Engineer: The target is a peptidase A2 domain-containing protein from Chloroflexota, possibly just one domain of it: MSVTFAYDATYPGPALPVLEFIIAATDAEQAQTVVGLVDSGADGTLIPAAILHAIGARKIDEAWARTVSGERYPVSIFVVTLTIGDYTLPDVELLANDRTDEIIVGRDVLNQLIVTLNGPAALLEVSA

The starting design is a 66-residue minibinder: MDEYYYYWLLKDENGNPYIYFRYSRTLEVERKDPRNPGKIYKFRVTPITVYYIYLDKDGNLVIKRR

Co-folded model of the target and the binder:
């Protein structure tokens, strides 16, 4: 069975493909339904740190990020379970985004799904 | 490293002008393999920030992150 999501048409430019999902800590006592921009050009997924803290997600590692200006800073990596429609991705390791509130869904997640961008209908479909 | 932005001059429901400003940049991330400390994974992420920029009723410039 598949699930579909309407593109984000509130964006002033061309409508954005988005993916709705439930993000939860391993124990799943606290969870949130969130919407992220589908970005096949991104290697990794970014989740706002506030969301990760609110669901009680566990920090498992640190890494280093470098900006275009050369600024270098530490970033935290959290483990979560993602649920997209009926599809569950356990133990997903995501980067905390301390600097923005936008969720960016990269290929670390997208490559685990069959994702169809239906531009004429402005719908994103996740199928199995 | 790529960096880009887009902006639009728009009006809200009441006809008040504002700028929708969308800024994106590529971050390079380096993570050490926790099971193999000599190995480093490099990957790119692309954070996006949206700002609303407008003048309030007193004429002050406001920059509000979405």

What does the site look like?

Analyst: Every structure and binding outcome here is a computed prediction, not an experimental measurement. The binder's second strand pairs with the backbone of target Trp64 and Arg66, and its third with target Asp43 and Gly44. Binder Trp8, Leu10 and Tyr20 cover the target loop around Pro12, while binder Arg31 forms salt bridges with target Asp61 and Glu93.

Engineer: Take residues as the binder's unless we say target. How does the first round, Y20R/R31Y, fare?

Analyst: It comes out far behind in the prediction, with no reliable pose. Tyr20 lay against target Tyr11 and Pro12, and a tyrosine at 31 cannot replace arginine's salt bridges. Either mutation could be responsible.

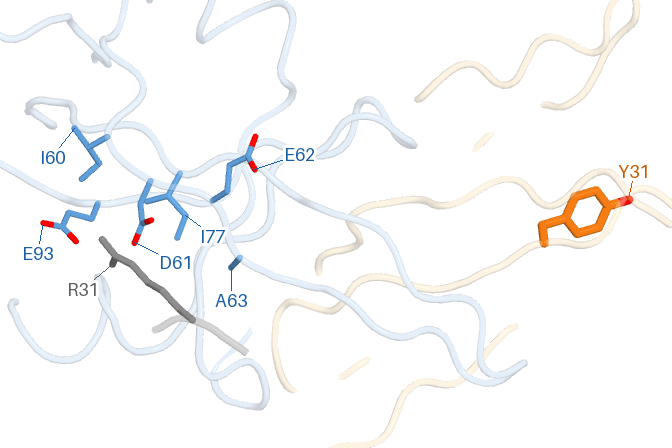
R31Y is overlaid on the earlier pose near target Asp61 and Glu93, with the old side chain gray, the new one orange and target residues blue. Only one of the repeated predictions is pictured each time, with dashes for its possible hydrogen bonds; the description keeps to bonds found in a majority of the models.

Engineer: What about Y20V/R65W?

Analyst: Predicted affinity decreases sharply, and the binder cannot be placed with confidence. Valine may be too short for Tyr20's job, or tryptophan may disrupt Arg65's hydrogen bond to the backbone of target Arg99.

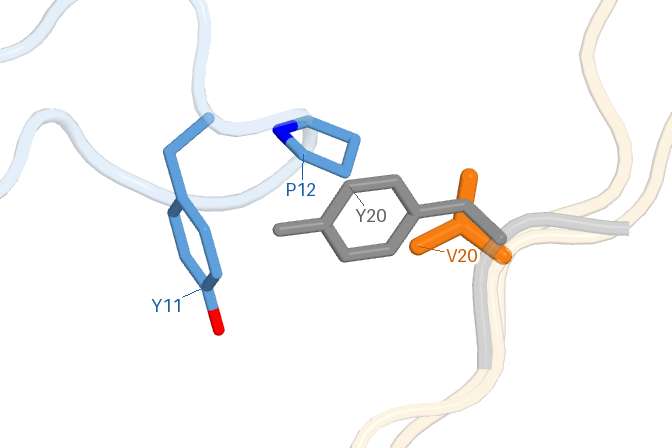
Y20V is shown beside target Tyr11 and Pro12.

Engineer: And T49D/K64R?

Analyst: The pair is predicted to be neutral and is not kept. Aspartate rests on target Thr100 as threonine did, and position 64 has no lasting contact either way. Ile48 gains a backbone hydrogen bond to target Thr100, without evident benefit.

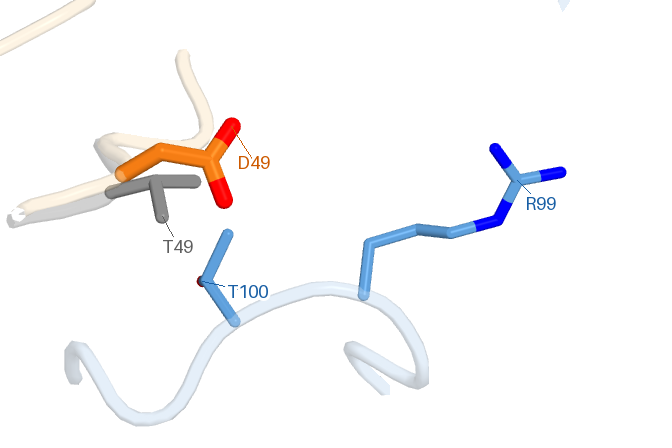
T49D appears with target Arg99 and Thr100.

Engineer: What does Y41R do?

Analyst: Computed binding stays level, so the starting design stands. Neither side chain steadily touches the target, which probably explains the tolerance.

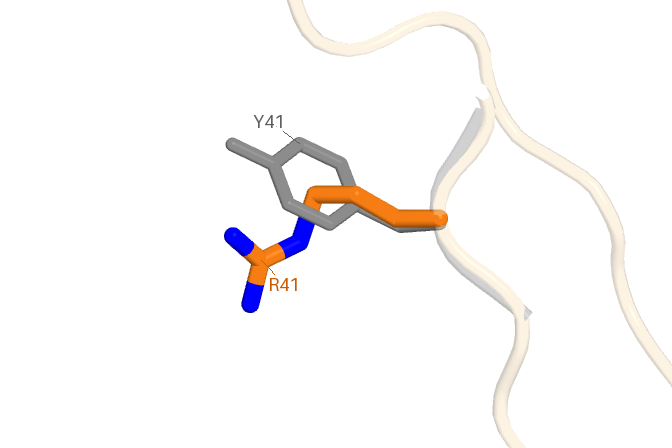
Y41R is shown with no target residue close enough to draw.

Engineer: How about L27K/R66K?

Analyst: It is expected to reduce affinity greatly, and no dependable pose emerges. A charge replaces the leucine lying against target Thr67, while the arginine bridging to target Glu102 becomes a shorter lysine. Their effects cannot be separated.

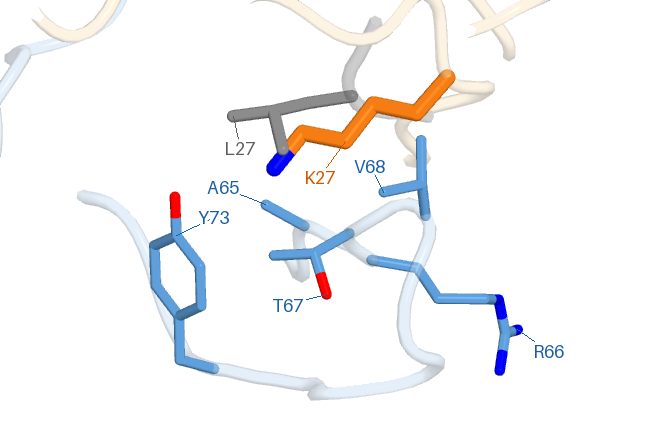
L27K is overlaid on the earlier pose near target Ala65, Thr67 and Tyr73.

Engineer: And P34K?

Analyst: Computed binding goes down steeply, leaving the pose uncertain. Pro34 sits in a loop with no steady hold on the target, so contacts do not explain this.

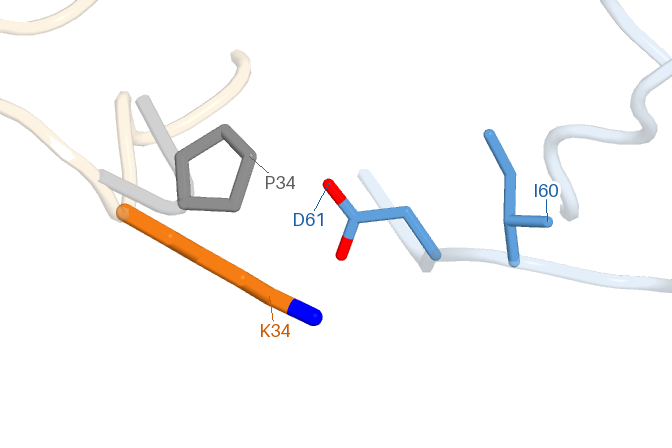
P34K is shown near target Ile60 and Asp61.

Engineer: What happens with P47D?

Analyst: It comes out ahead in the prediction and becomes the best design so far. Asp47, in the third strand, keeps proline's contact with target Leu46, adds target Thr100, and hydrogen bonds to target Tyr73 and Asn97. Arg22 and Arg25 gain salt bridges to target Glu102 and Glu71, respectively, though some packing elsewhere is lost. Aspartate plausibly suits these polar neighbours, and it restores a backbone NH to the strand.

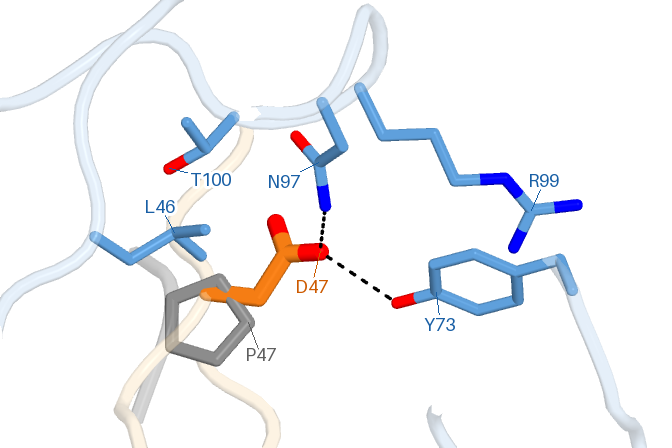
P47D appears among target Leu46, Tyr73, Asn97 and Thr100.

Engineer: On that design, what does L27R/F43V do?

Analyst: It is predicted to be strongly deleterious, with no trustworthy pose. Leu27 lay against target Ala65 and Tyr73, and Phe43 against target Asp43 and Leu95. Charging one and shrinking the other may spoil that packing.

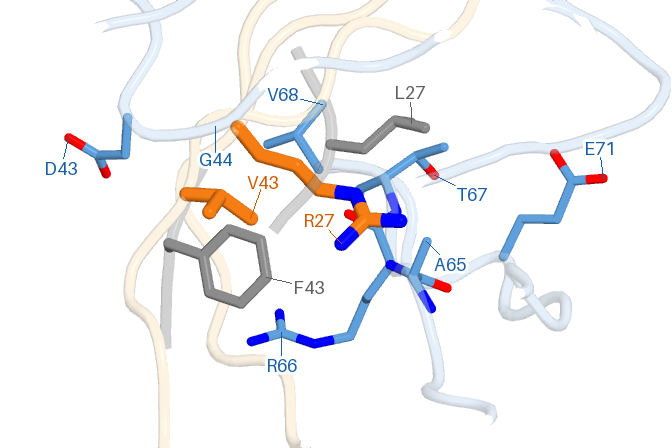
L27R/F43V is overlaid on the earlier pose near target Asp43, Ala65 and Thr67.

Engineer: And Y6L/R25Q?

Analyst: Predicted affinity increases, and both mutations carry forward. Leu6 grazes target Tyr11, whereas Tyr6 had no steady contact. Gln25 stays against target Thr67 and gives up arginine's bonds to target Glu71 and Tyr73, but it also removes a positive charge beside target Arg99. That relief may outweigh the losses, which include Asp47's hydrogen bonds to target Tyr73 and Asn97, although neither mutation is tested alone.

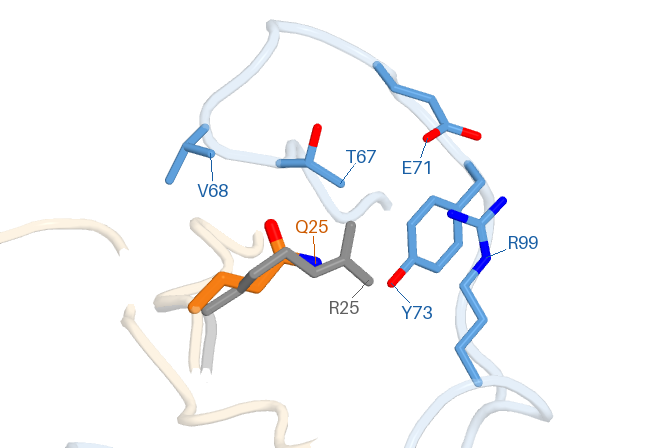
R25Q is shown with target Thr67, Glu71, Tyr73 and Arg99.

Engineer: How does E3D/Y20M compare?

Analyst: It comes out about even in the prediction and is not adopted. Asp3 still meets target Val68, and Met20 still covers target Pro12, though Trp8 slips off target Gly13. An aromatic ring at 20 appears dispensable here.

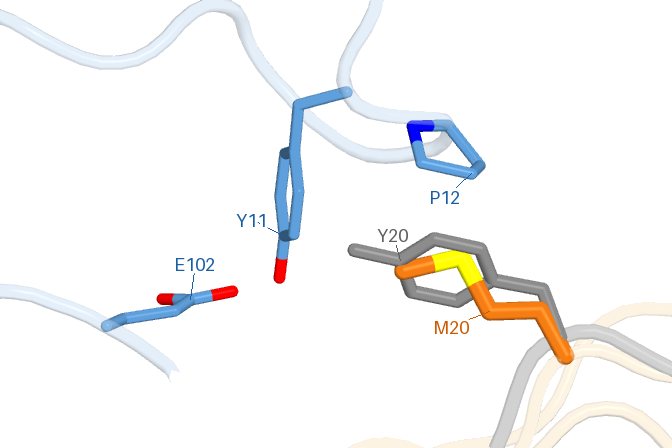
Y20M appears beside target Tyr11, Pro12 and Glu102.

Engineer: What about P34K/R66Q?

Analyst: The pair is expected to enhance affinity and joins the best design so far. Lys34 forms a salt bridge with target Asp61. Gln66 gives up arginine's bridge to target Glu102 and only brushes that residue and target Asp101. The new bridge may help, but P34K alone fell far behind earlier, so any benefit seems to depend on R66Q or the mutations kept since.

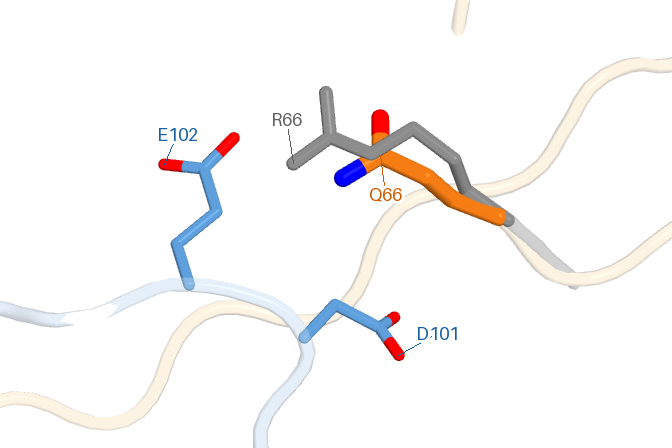
R66Q is shown beside target Asp101 and Glu102.

Engineer: And R22Y/L27V?

Analyst: Computed binding goes down. Tyr22 still lies against target Tyr11 but cannot form a salt bridge with target Glu102, and Val27 meets target Ala65 instead of Thr67. Gln25 also loses a hydrogen bond to the backbone of target Val68. New hydrogen bonds from Asp47 and Gln66 apparently do not compensate.

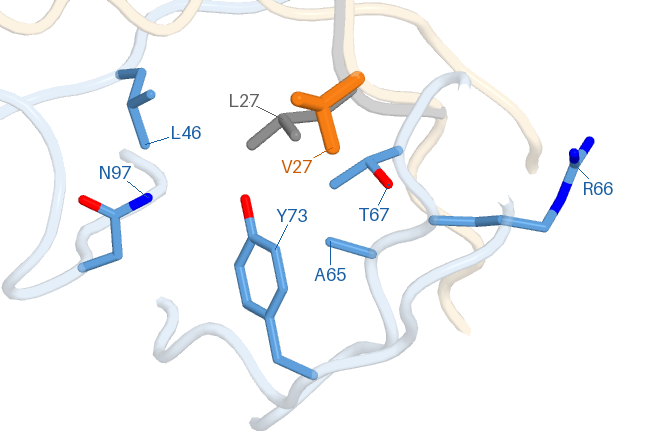
L27V appears with target Ala65, Thr67 and Tyr73.

Engineer: What does R44H/T46K give?

Analyst: A large decrease in predicted affinity. Arg44 paired with the backbone of target Asp43 and Gly44 and formed a salt bridge with that aspartate, whereas His44 sits by target Asp39, Gly41 and Ala42. Position 46 leaves target Asp39 and Ile104 for target Thr100 and Glu102. Lys42 now pairs with target Asp43, suggesting that the strand has slipped out of register.

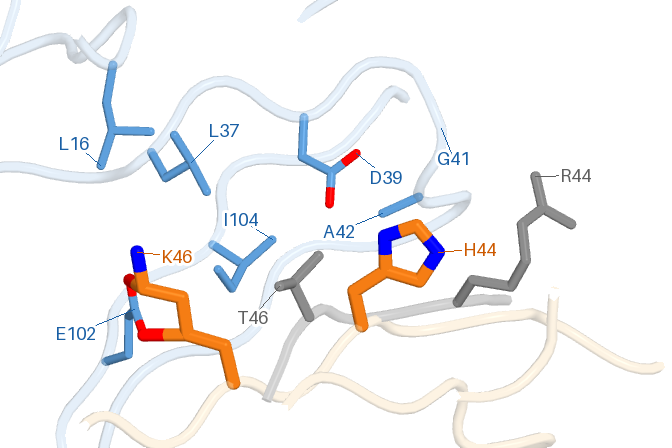
R44H/T46K is shown near target Asp39, Ala42 and Glu102, with the old binder overlaid on the new pose.

Engineer: How about L10A/E30R?

Analyst: It falls far behind in the prediction. Alanine hardly reaches target Pro12, which leucine covered, while Arg30 retains the backbone pairing with target Trp64. Arg22 and Arg44 lose their salt bridges too. Lost nonpolar contact, the charge reversal or both could be responsible.

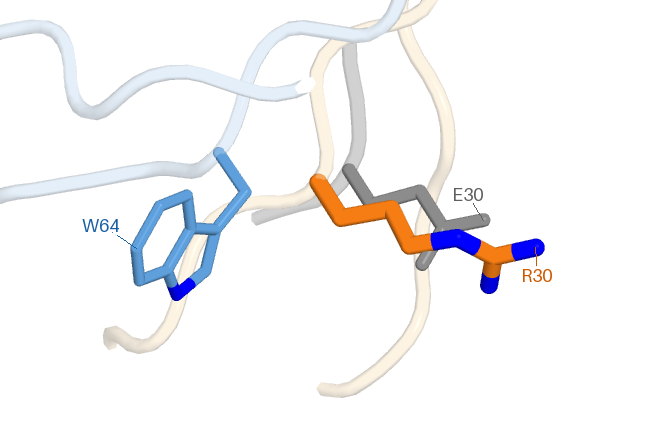
E30R is shown beside target Trp64.

Engineer: And E28K/E30I?

Analyst: Computed binding drops sharply, and no convincing pose remains. Both glutamates paired with the target's backbone, and Glu28 also formed a salt bridge with target Arg66. Lysine would probably repel that arginine, though isoleucine may contribute too.

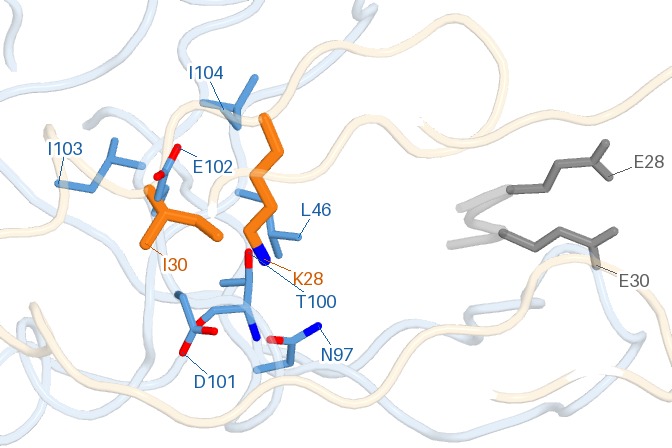
E28K/E30I is overlaid on the earlier pose, with target Leu46, Asn97, Thr100 and Glu102 drawn.

Engineer: What happens with W8I?

Analyst: It is predicted to be deleterious. Tryptophan spans target Tyr11, Pro12 and Gly13, while isoleucine reaches only the proline. Leu6 settles against target Tyr11, but that seems a poor substitute for the broad ring.

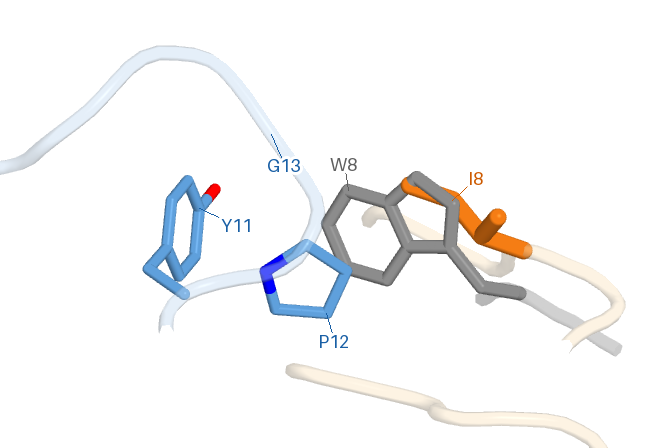
W8I appears with target Tyr11, Pro12 and Gly13.

Engineer: How does I48H/T49R fare?

Analyst: Predicted affinity decreases. His48 keeps most of isoleucine's contacts but loses the backbone hydrogen bond to target Thr100. Thr49 only skimmed target Arg99, whereas Arg49 bonds to its backbone and brings like charges together, a plausible cost. Gln25 also loses its bond to target Val68.

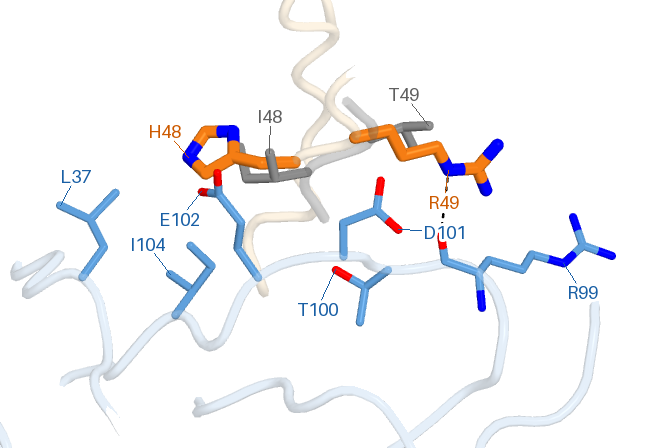
I48H/T49R is shown among target Arg99, Thr100, Asp101 and Ile104.

Engineer: What about L6F/V45I?

Analyst: It is expected to reduce affinity substantially. Phe6, like leucine, only grazes target Tyr11. Ile45 stays on target Leu46 but trades target Gly44 for Arg99 and Thr100. The pose shifts, with Trp8 losing its packing against target Tyr11 and Arg22 its salt bridge. Space at 45 may be tight, though L6F cannot be ruled out.

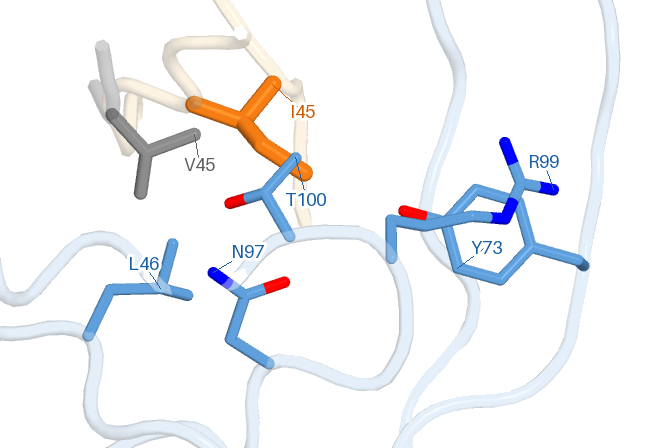
V45I is shown near target Leu46, Arg99 and Thr100, with the old binder overlaid on the new pose.

Engineer: And D47V/Q66R?

Analyst: That comes out behind in the prediction. Val47 keeps the packing against target Leu46 and Thr100 but lacks aspartate's hydrogen bond to the threonine. Binder Arg66 regains its salt bridge to target Glu102, while Arg22 and Arg44 lose theirs. This fits a preference for a polar residue at 47 without isolating it.

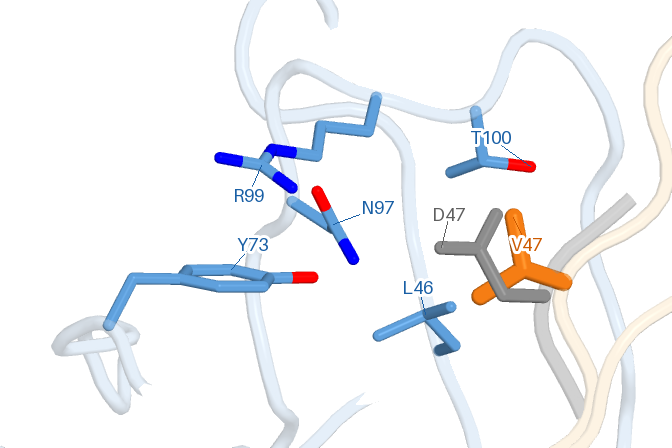
D47V appears among target Leu46, Asn97 and Thr100.

Engineer: Which design is best overall?

Analyst: The one carrying Y6L/R25Q/P34K/P47D/R66Q, which has a confidently modelled interface and comes out far ahead of the start in the prediction: MDEYYLYWLLKDENGNPYIYFRYSQTLEVERKDKRNPGKIYKFRVTDITVYYIYLDKDGNLVIKRQ

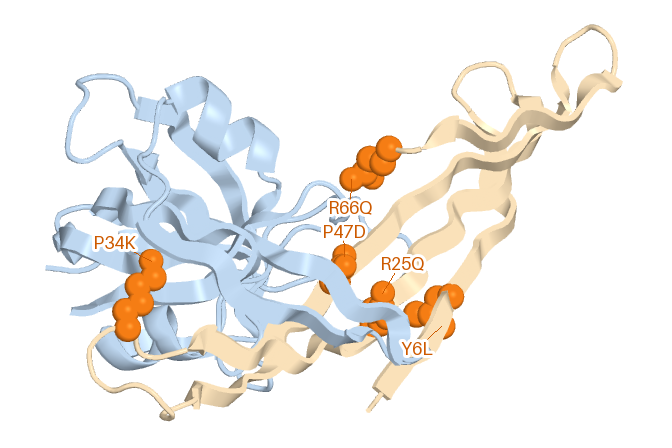
The final complex shows the target in pale blue and the binder in pale orange, with side chains that differ from the start as orange spheres.

Engineer: So what does this target want from a binder?

Analyst: The predictions favor strands that pair with the target's backbone through binder positions 28, 30, 44 and 48. They favor a broad aromatic at 8 over the target's Pro12 loop, supported by leucine at 10 and tyrosine or methionine at 20. Nonpolar Leu27, Phe43, Val45 and Ile48 look worth keeping, though that evidence comes from paired mutations.

The favored charges complement the target: Arg22, Arg31 and Arg44 face its acidic residues, and Glu28 faces target Arg66. Aspartate at 47 offers hydrogen bonding, neutral glutamine at 25 seems to suit the area near target Arg99, and lysine at 34 fits only in some backgrounds.

The predictions argue against shrinking the side chains over target Pro12, adding positive charge at 28 or 49, and making changes at 44 to 46 that move the third strand. An extra salt bridge is no guarantee of higher predicted affinity, because contacts elsewhere can give way as it forms.